# Editing a minibinder against YjaB

The target is the putative N-acetyltransferase YjaB.

Target sequence: MPHQNQITSLVPSDYLQALELWESSVRATHSFLTEQEIQSLKPLVHSECLLKIPLFCMRDETGGVIGFIGVDIPKIEALFIDPAWRGKGIGRKLLEYAINELQAELVDVNEQNEQALSFYQHMGFEIAHRSEVDGFGKPYPLLHLKLPG

Starting binder sequence: MKKIYTKEEAEKIMEKAKKYAEENGLKVAFFAYDVKNKKFIQLTEGVEMPSYEDVVEFLPGVYQDDGELYVLEVFIYK

Co-folded model of the target and the binder:
């Protein structure tokens, strides 16, 4: 049975592919990060996200992960799309799933990631406040977004 | 209201999944994420989440029990 365009769980057998997808996505969307910073974050994505929160994904026709979202209700902790699949509505479908089925209301975005900020604002999120450093204490400001009630 | 199941509805979903799996020679696994305590609960003892290629049906959902939220994951698999 084809699973394309269907949201399924991202399970432990997917985690290596999910890390590669995360790396490719961040390299494409977070140009303010050095390669060294990306590599230092990679084990933290595994230990603090992939192993700790519910994760859901969309897959291509071969079963390969093309995007995934992590939600620790009410907060979206991860949303990453394979760069080769950008512009095809995958991020919108994953976000709508998180909002409608998983009660998501909050998301943080790097201030310097202008495309992601525009995406969330288009989907109805509003800036609630700003932190000068990210969740790891690095000098990458975060915008804390909230979906109005 | 967003689709938050009662505990009873979540139990019926799991029961229907068990019956379907039994009728079709398939396995089931149930997992819940406890939102308050930020930890996974294994509702089917000794069973790991199946690999995607083995999954026949996936039934995600959110349920509440005594006012606390859980993310339910239901797998029917080969």
């Amino acid at each position: 049975m084809p699973h394309q365009n269907q949201i399924t769980s991202l399970v432990p057998s997917d985690y290596l592919q999910a890390l590669e997808l995360w790396e490719s996505s961040v390299r494409a969307t977070h140009s303010f990060l050095t390669e060294q910073e990306i590599q230092s974050l990679k084990p933290l994505v595994h230990s603090e996200c992939l192993l700790k929160i519910p994760l859901f994904c969309m897959r291509d026709e071969t079963g390969g992960v093309i995007g995934f979202i992590g939600v620790d209700i009410p907060k979206i902790e991860a949303l990453f799309i394979d760069p080769a699949w950008r512009g095809k509505g995958i991020g919108r479908k994953l976000l709508e799933y998180a909002i409608n089925e998983l009660q998501a209301e909050l998301v943080d975005v790097n201030e310097q990631n202008e495309q992601a900020l525009s995406f969330y604002q288009h989907m109805g999120f509003e800036i609630a406040h700003r932190s000068e450093v990210d969740g790891f204490g690095k000098p990458y400001p975060l915008l804390h977004l909230k979906l109005p009630g | 209201m967003k689709k938050i199941y009662t505990k009873e509805e979540a139990e019926k979903i799991m029961e229907k999944a068990k019956k379907y799996a039994e009728e079709n020679g398939l396995k089931v696994a149930f997992f819940a994420y406890d939102v308050k305590n930020k930890k996974f609960i294994q509702l089917t003892e000794g069973v790991e989440m199946p690999s995607y290629e083995d999954v026949v049906e996936f039934l995600p959902g959110v349920y509440q029990d005594d006012g606390e939220l859980y993310v339910l994951e239901v797998f029917i698999y080969k």

All structures and binding effects here are computed rather than measured, and they may be mistaken.

1. Histidine in place of the binder's Tyr52 has a favorable predicted effect on binding. The loop tyrosine rests against target His3, Arg59 and Gly63. Histidine keeps only Arg59 but adds a hydrogen bond to it, which may outweigh the lost packing, including that of binder Pro60 on target Tyr97. This mutant becomes the baseline, on which edits are made until another replaces it.

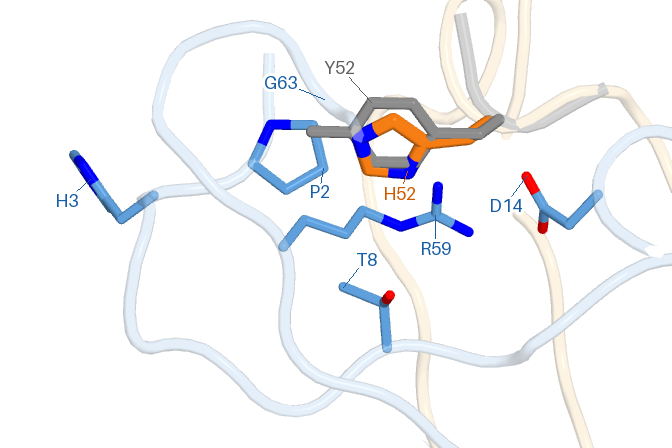
Histidine (orange) in place of binder Tyr52 (gray), with target residues including His3, Arg59 and Gly63 in blue. Each close-up shows one of several predicted models, with close polar atoms joined by dashes; the description keeps to bonds found in a majority of the models.

2. According to the prediction, the mutant with glycine in place of Lys2 binds far worse than the baseline. This binder loop trades packing against target Gln103 for backbone hydrogen bonds to target Asn100 and Gln103. These apparently cannot substitute for the long side chain, and glycine may also loosen the loop.

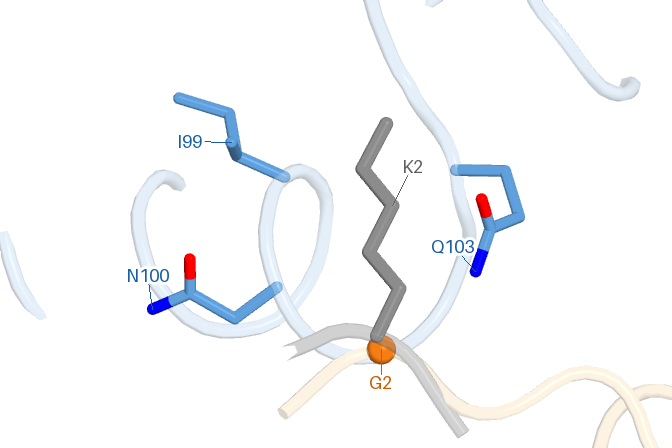
Glycine in place of binder Lys2, with target Ile99, Asn100 and Gln103.

3. With leucine in place of Val71, the modelled association seems to deteriorate. Valine, on the binder's fourth strand, meets target Pro54 and Ile73. Leucine keeps Pro54 but leaves Ile73 for target Phe56 and Leu102. Binder Val62 also loses Ile73, and binder Glu73 loses target Ser9 and Phe56, suggesting that the larger side chain disturbs its neighbors.

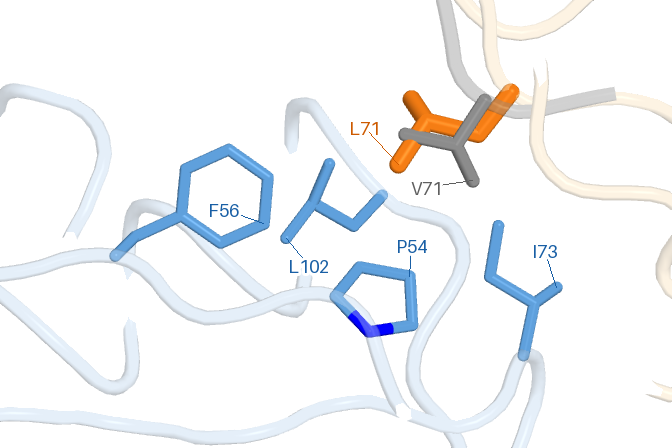
Leucine in place of binder Val71, with target Pro54, Phe56, Ile73 and Leu102.

4. The binder with glycine in place of Val35 is expected to grip the target less tightly. The loop valine lies against target Ile73, whereas glycine only grazes it and neighboring Asp72. Removing that hydrophobic contact is the likely cost.

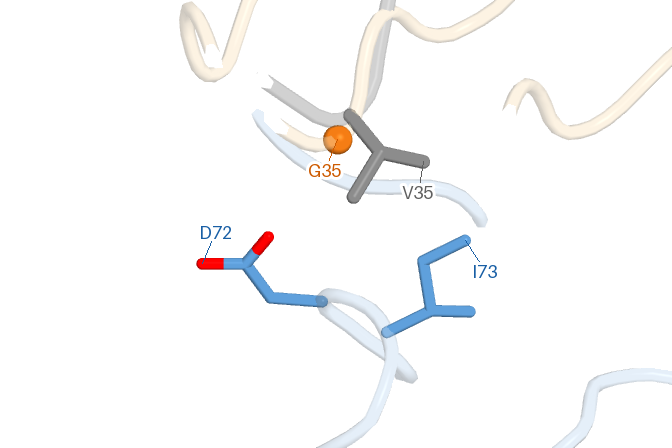
Glycine in place of binder Val35, with target Asp72 and Ile73.

5. Tyrosine in place of Phe75 has a strongly unfavorable computed effect. Phenylalanine, on the binder's fourth strand, covers target Ser9 and Val11, but the mutant cannot be placed reliably on the target. The added hydroxyl may lack room or a hydrogen-bonding partner.

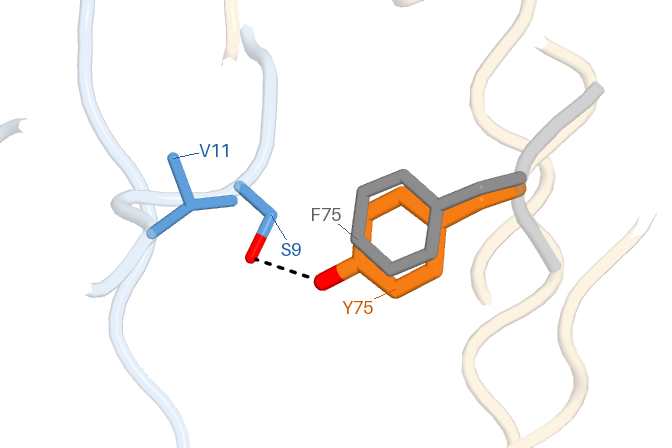
Tyrosine in place of binder Phe75, with target Ser9 and Val11.

6. The mutant with glutamate in place of Lys2 is predicted to bind far worse than the baseline. Lysine leans on target Gln103, while glutamate leaves the binding arrangement uncertain. Repulsion from nearby target Glu101 could contribute, but since glycine also fares badly, losing lysine's length or positive charge is the simpler inference.

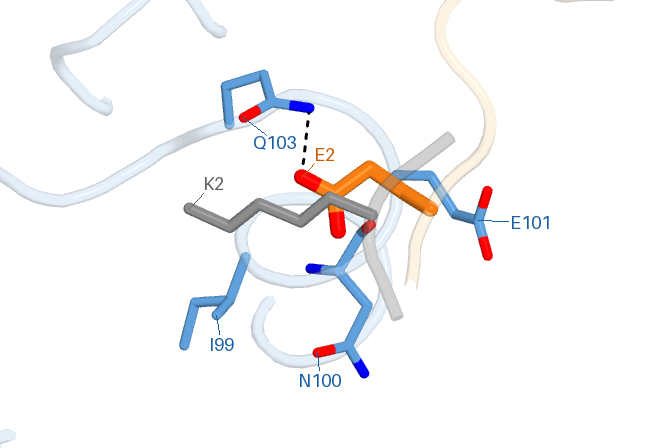
Glutamate in place of binder Lys2, with target Ile99, Asn100, Glu101 and Gln103.

7. With glutamine in place of Ile4, the predicted association weakens. This binder loop position exchanges packing against target Gln103 for a hydrogen bond to it. Water competes for such bonds, so the nonpolar contact may be worth more.

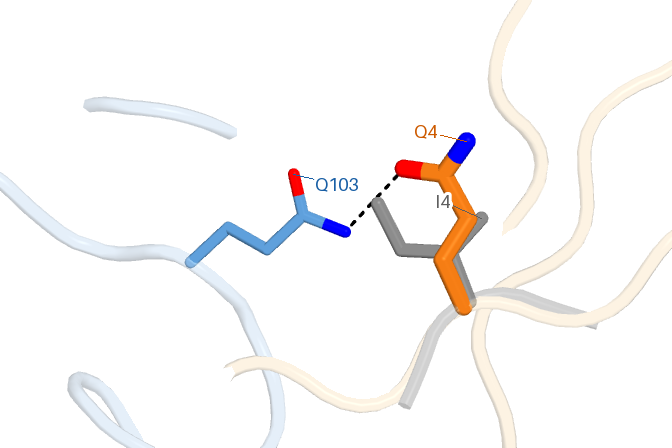
Glutamine in place of binder Ile4, with target Gln103.

8. Leucine in place of Phe40 loosens the binder's modelled grip. The ring, on the second strand, sits against target Ile53 and Pro54, whereas leucine makes no lasting contact, probably for lack of reach. Binder Tyr33 picks up Ile53, but binder Glu73 loses its packing against target Phe56.

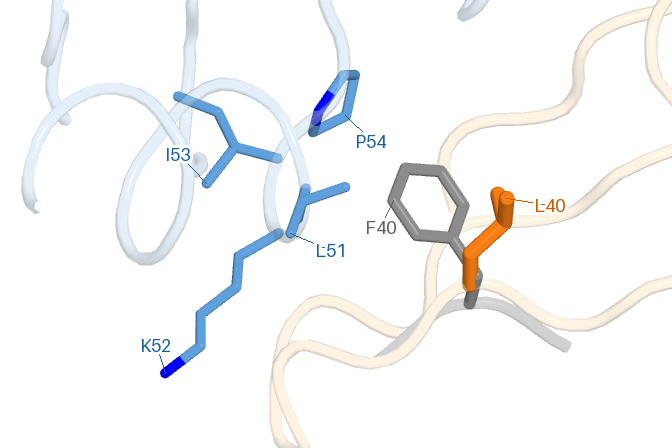
Leucine in place of binder Phe40, with target Lys52, Ile53 and Pro54.

9. For leucine in place of Pro50, the predicted effect is highly unfavorable. The proline only brushes target Val11, yet the mutant has no dependable bound structure. The contacts do not explain so large a loss; proline's rigidity may shape this binder loop.

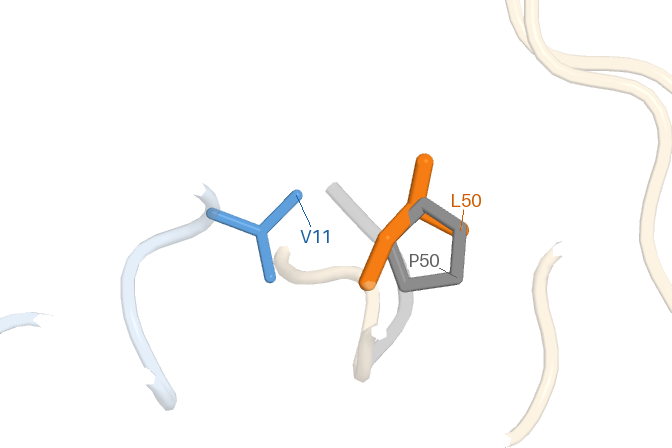
Leucine in place of binder Pro50, with target Val11.

10. The mutant with arginine in place of Tyr33 is computed to bind much worse than the baseline. Tyrosine, on the binder's first strand, lies against target Pro54 and Asp72 and hydrogen-bonds to the latter. Although arginine could in principle pair with aspartate, no convincing complex emerges, suggesting that the ring's fit matters more than an opposite charge.

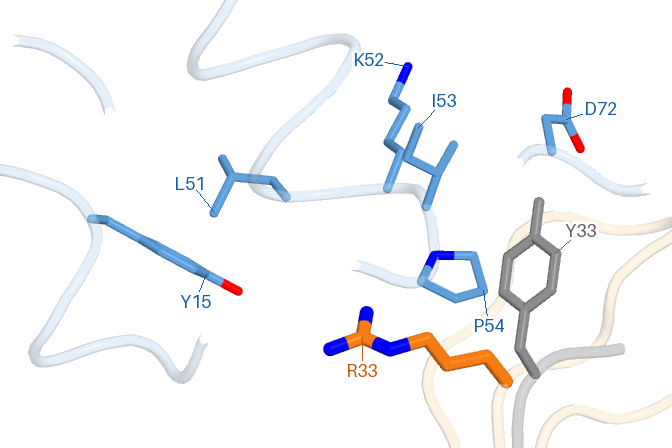
Arginine in place of binder Tyr33, with target Ile53, Pro54 and Asp72.

11. With alanine in place of Pro60, the modelled association seems to improve. Proline, on the binder's third strand, only skims target Phe56 and Tyr97, while alanine settles against Phe56. Alanine also supplies the backbone NH that proline lacks, which may suit a strand better. This mutant becomes the baseline.

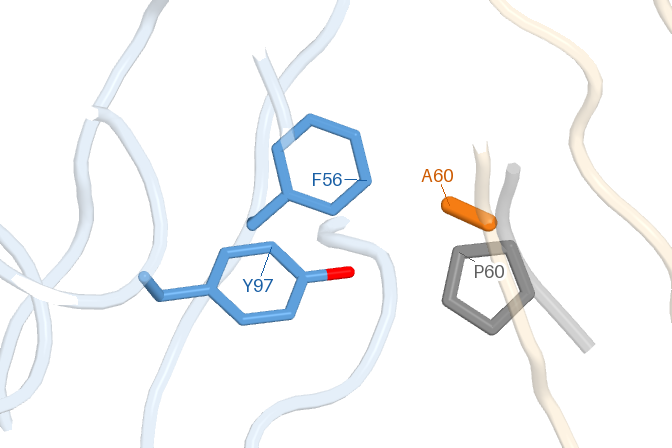
Alanine in place of binder Pro60, with target Phe56 and Tyr97.

12. The binder with phenylalanine in place of Val62 is expected to grip far less tightly. The third-strand valine nestles among target Ile73, Leu102 and Gln103. The mutant's position on the target is unresolved, plausibly because the ring is too large for that space.

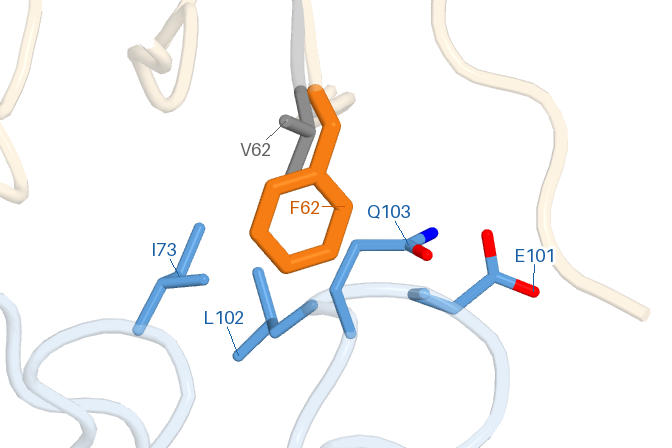
Phenylalanine in place of binder Val62, overlaid on the baseline's pose, with target Ile73, Leu102 and Gln103.

13. Tyrosine in place of Phe58 has a roughly neutral predicted effect. Either ring on the binder's third strand contacts target Thr8, Ser9 and Phe56, although binder Ala60 loses Phe56 in the mutant. The hydroxyl seems tolerated without adding anything, and the baseline keeps phenylalanine.

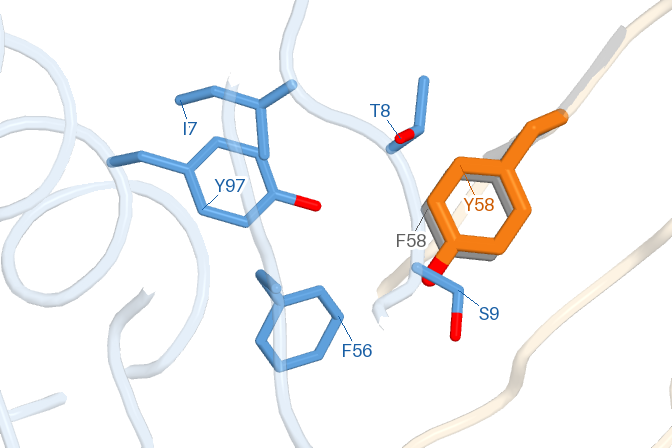
Tyrosine in place of binder Phe58, with target Thr8, Ser9 and Phe56.

14. According to the prediction, the mutant with phenylalanine in place of Lys3 binds far worse than the baseline. This binder loop lysine has only glancing contact with target Asn100 and Gln103, and the mutant yields no trustworthy placement. The contacts leave the loss unexplained.

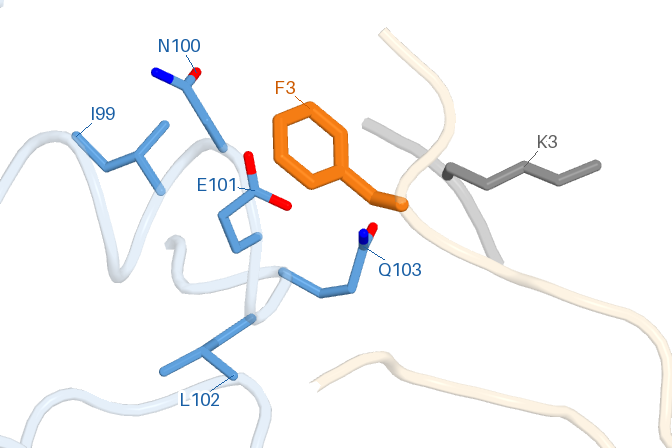
Phenylalanine in place of binder Lys3, overlaid on the baseline's pose, with target Asn100, Glu101 and Gln103.

15. With glutamine in place of Glu73, the computed association strengthens. On the binder's fourth strand, both side chains hydrogen-bond to target Ser9 and lie against target Phe56, so the contacts do not account for the gain. A neutral amide may be easier to bury there than a charged carboxylate. This mutant becomes the baseline.

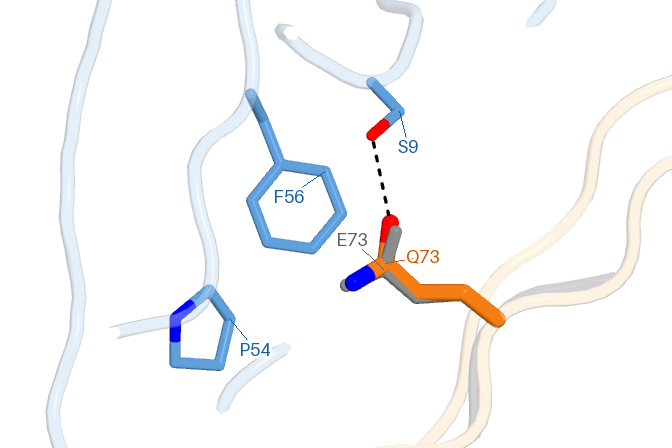
Glutamine in place of binder Glu73, with target Ser9, Pro54 and Phe56.

16. Lysine in place of Pro50 greatly loosens the predicted grip. Proline's faint contact with target Val11 gives way to backbone hydrogen bonding with target Ser13. However, binder Met49 comes off target Val11 and Pro12, and binder Lys2 off target Ile99. As with leucine at this position, the loop may need proline to keep its shape.

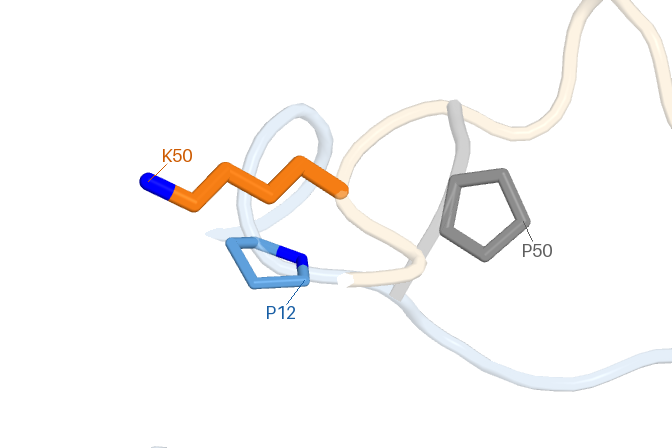
Lysine in place of binder Pro50, with target Pro12.

17. Glutamine in place of Met49 has an unfavorable modelled effect. Both side chains reach target Val11 and Pro12 from the binder's loop, but a polar amide probably suits that nonpolar patch less well. Binder Lys2 also loses contact with target Ile99, and the edit is not kept.

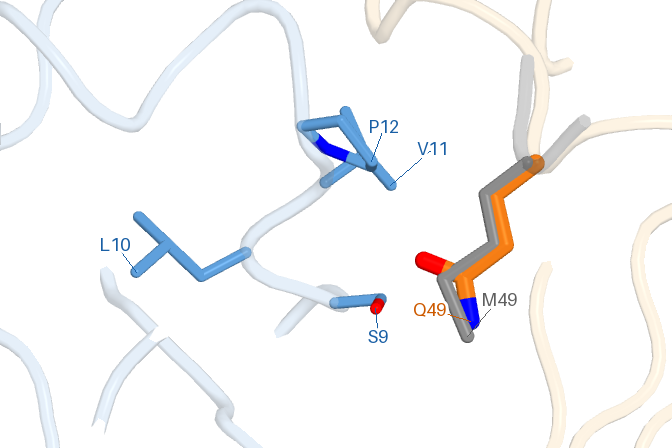
Glutamine in place of binder Met49, with target Val11 and Pro12.

The best design overall has histidine in place of Tyr52, alanine in place of Pro60 and glutamine in place of Glu73. It is predicted to bind far better than the starting binder, with a confidently modelled interface.

Final binder sequence: MKKIYTKEEAEKIMEKAKKYAEENGLKVAFFAYDVKNKKFIQLTEGVEMPSHEDVVEFLAGVYQDDGELYVLQVFIYK

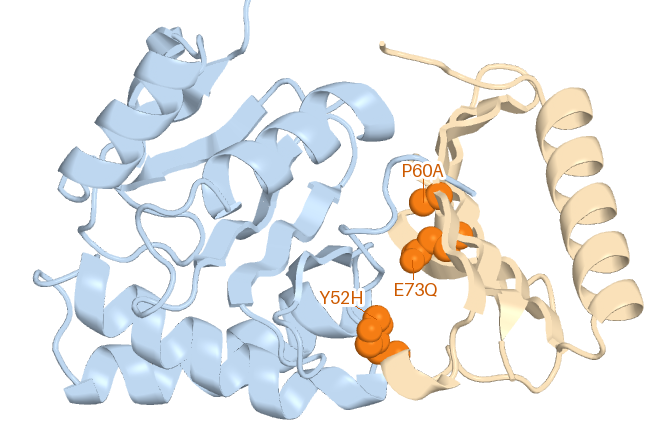
The whole final complex, with the target pale blue, the binder pale orange and the side chains that differ from the start as orange spheres.

Against this target, the predictions favor a closely fitted, largely hydrophobic binder face. They prefer aromatic rings at binder positions 33 and 40, around target Pro54, and at 58 and 75, around target Ser9. Position 58 accepts tyrosine, whereas 75 favors phenylalanine. Valines at binder positions 35, 62 and 71 suit target Ile73, and alanine at 60 suits target Phe56. In the binder's loops, the favored residues are Lys2 and Ile4 against target Gln103, Lys3 between them, and Met49, with Pro50 beside it, against target Val11 and Pro12.

The favored polar contacts join binder His52 to target Arg59, binder Gln73 to target Ser9, and binder Tyr33 to target Asp72. The final model also has a salt bridge from binder Lys38 to target Asp72 and a hydrogen bond from binder Ser51 to target Ser13, though no edit tests either. The predictions argue against enlarging the strand valines, shrinking the side chains at binder positions 35 and 40, replacing binder Lys2 or Pro50, and making positions 4 and 49 polar. A new hydrogen bond does not by itself signal better predicted binding, since it can cost more in packing than it returns.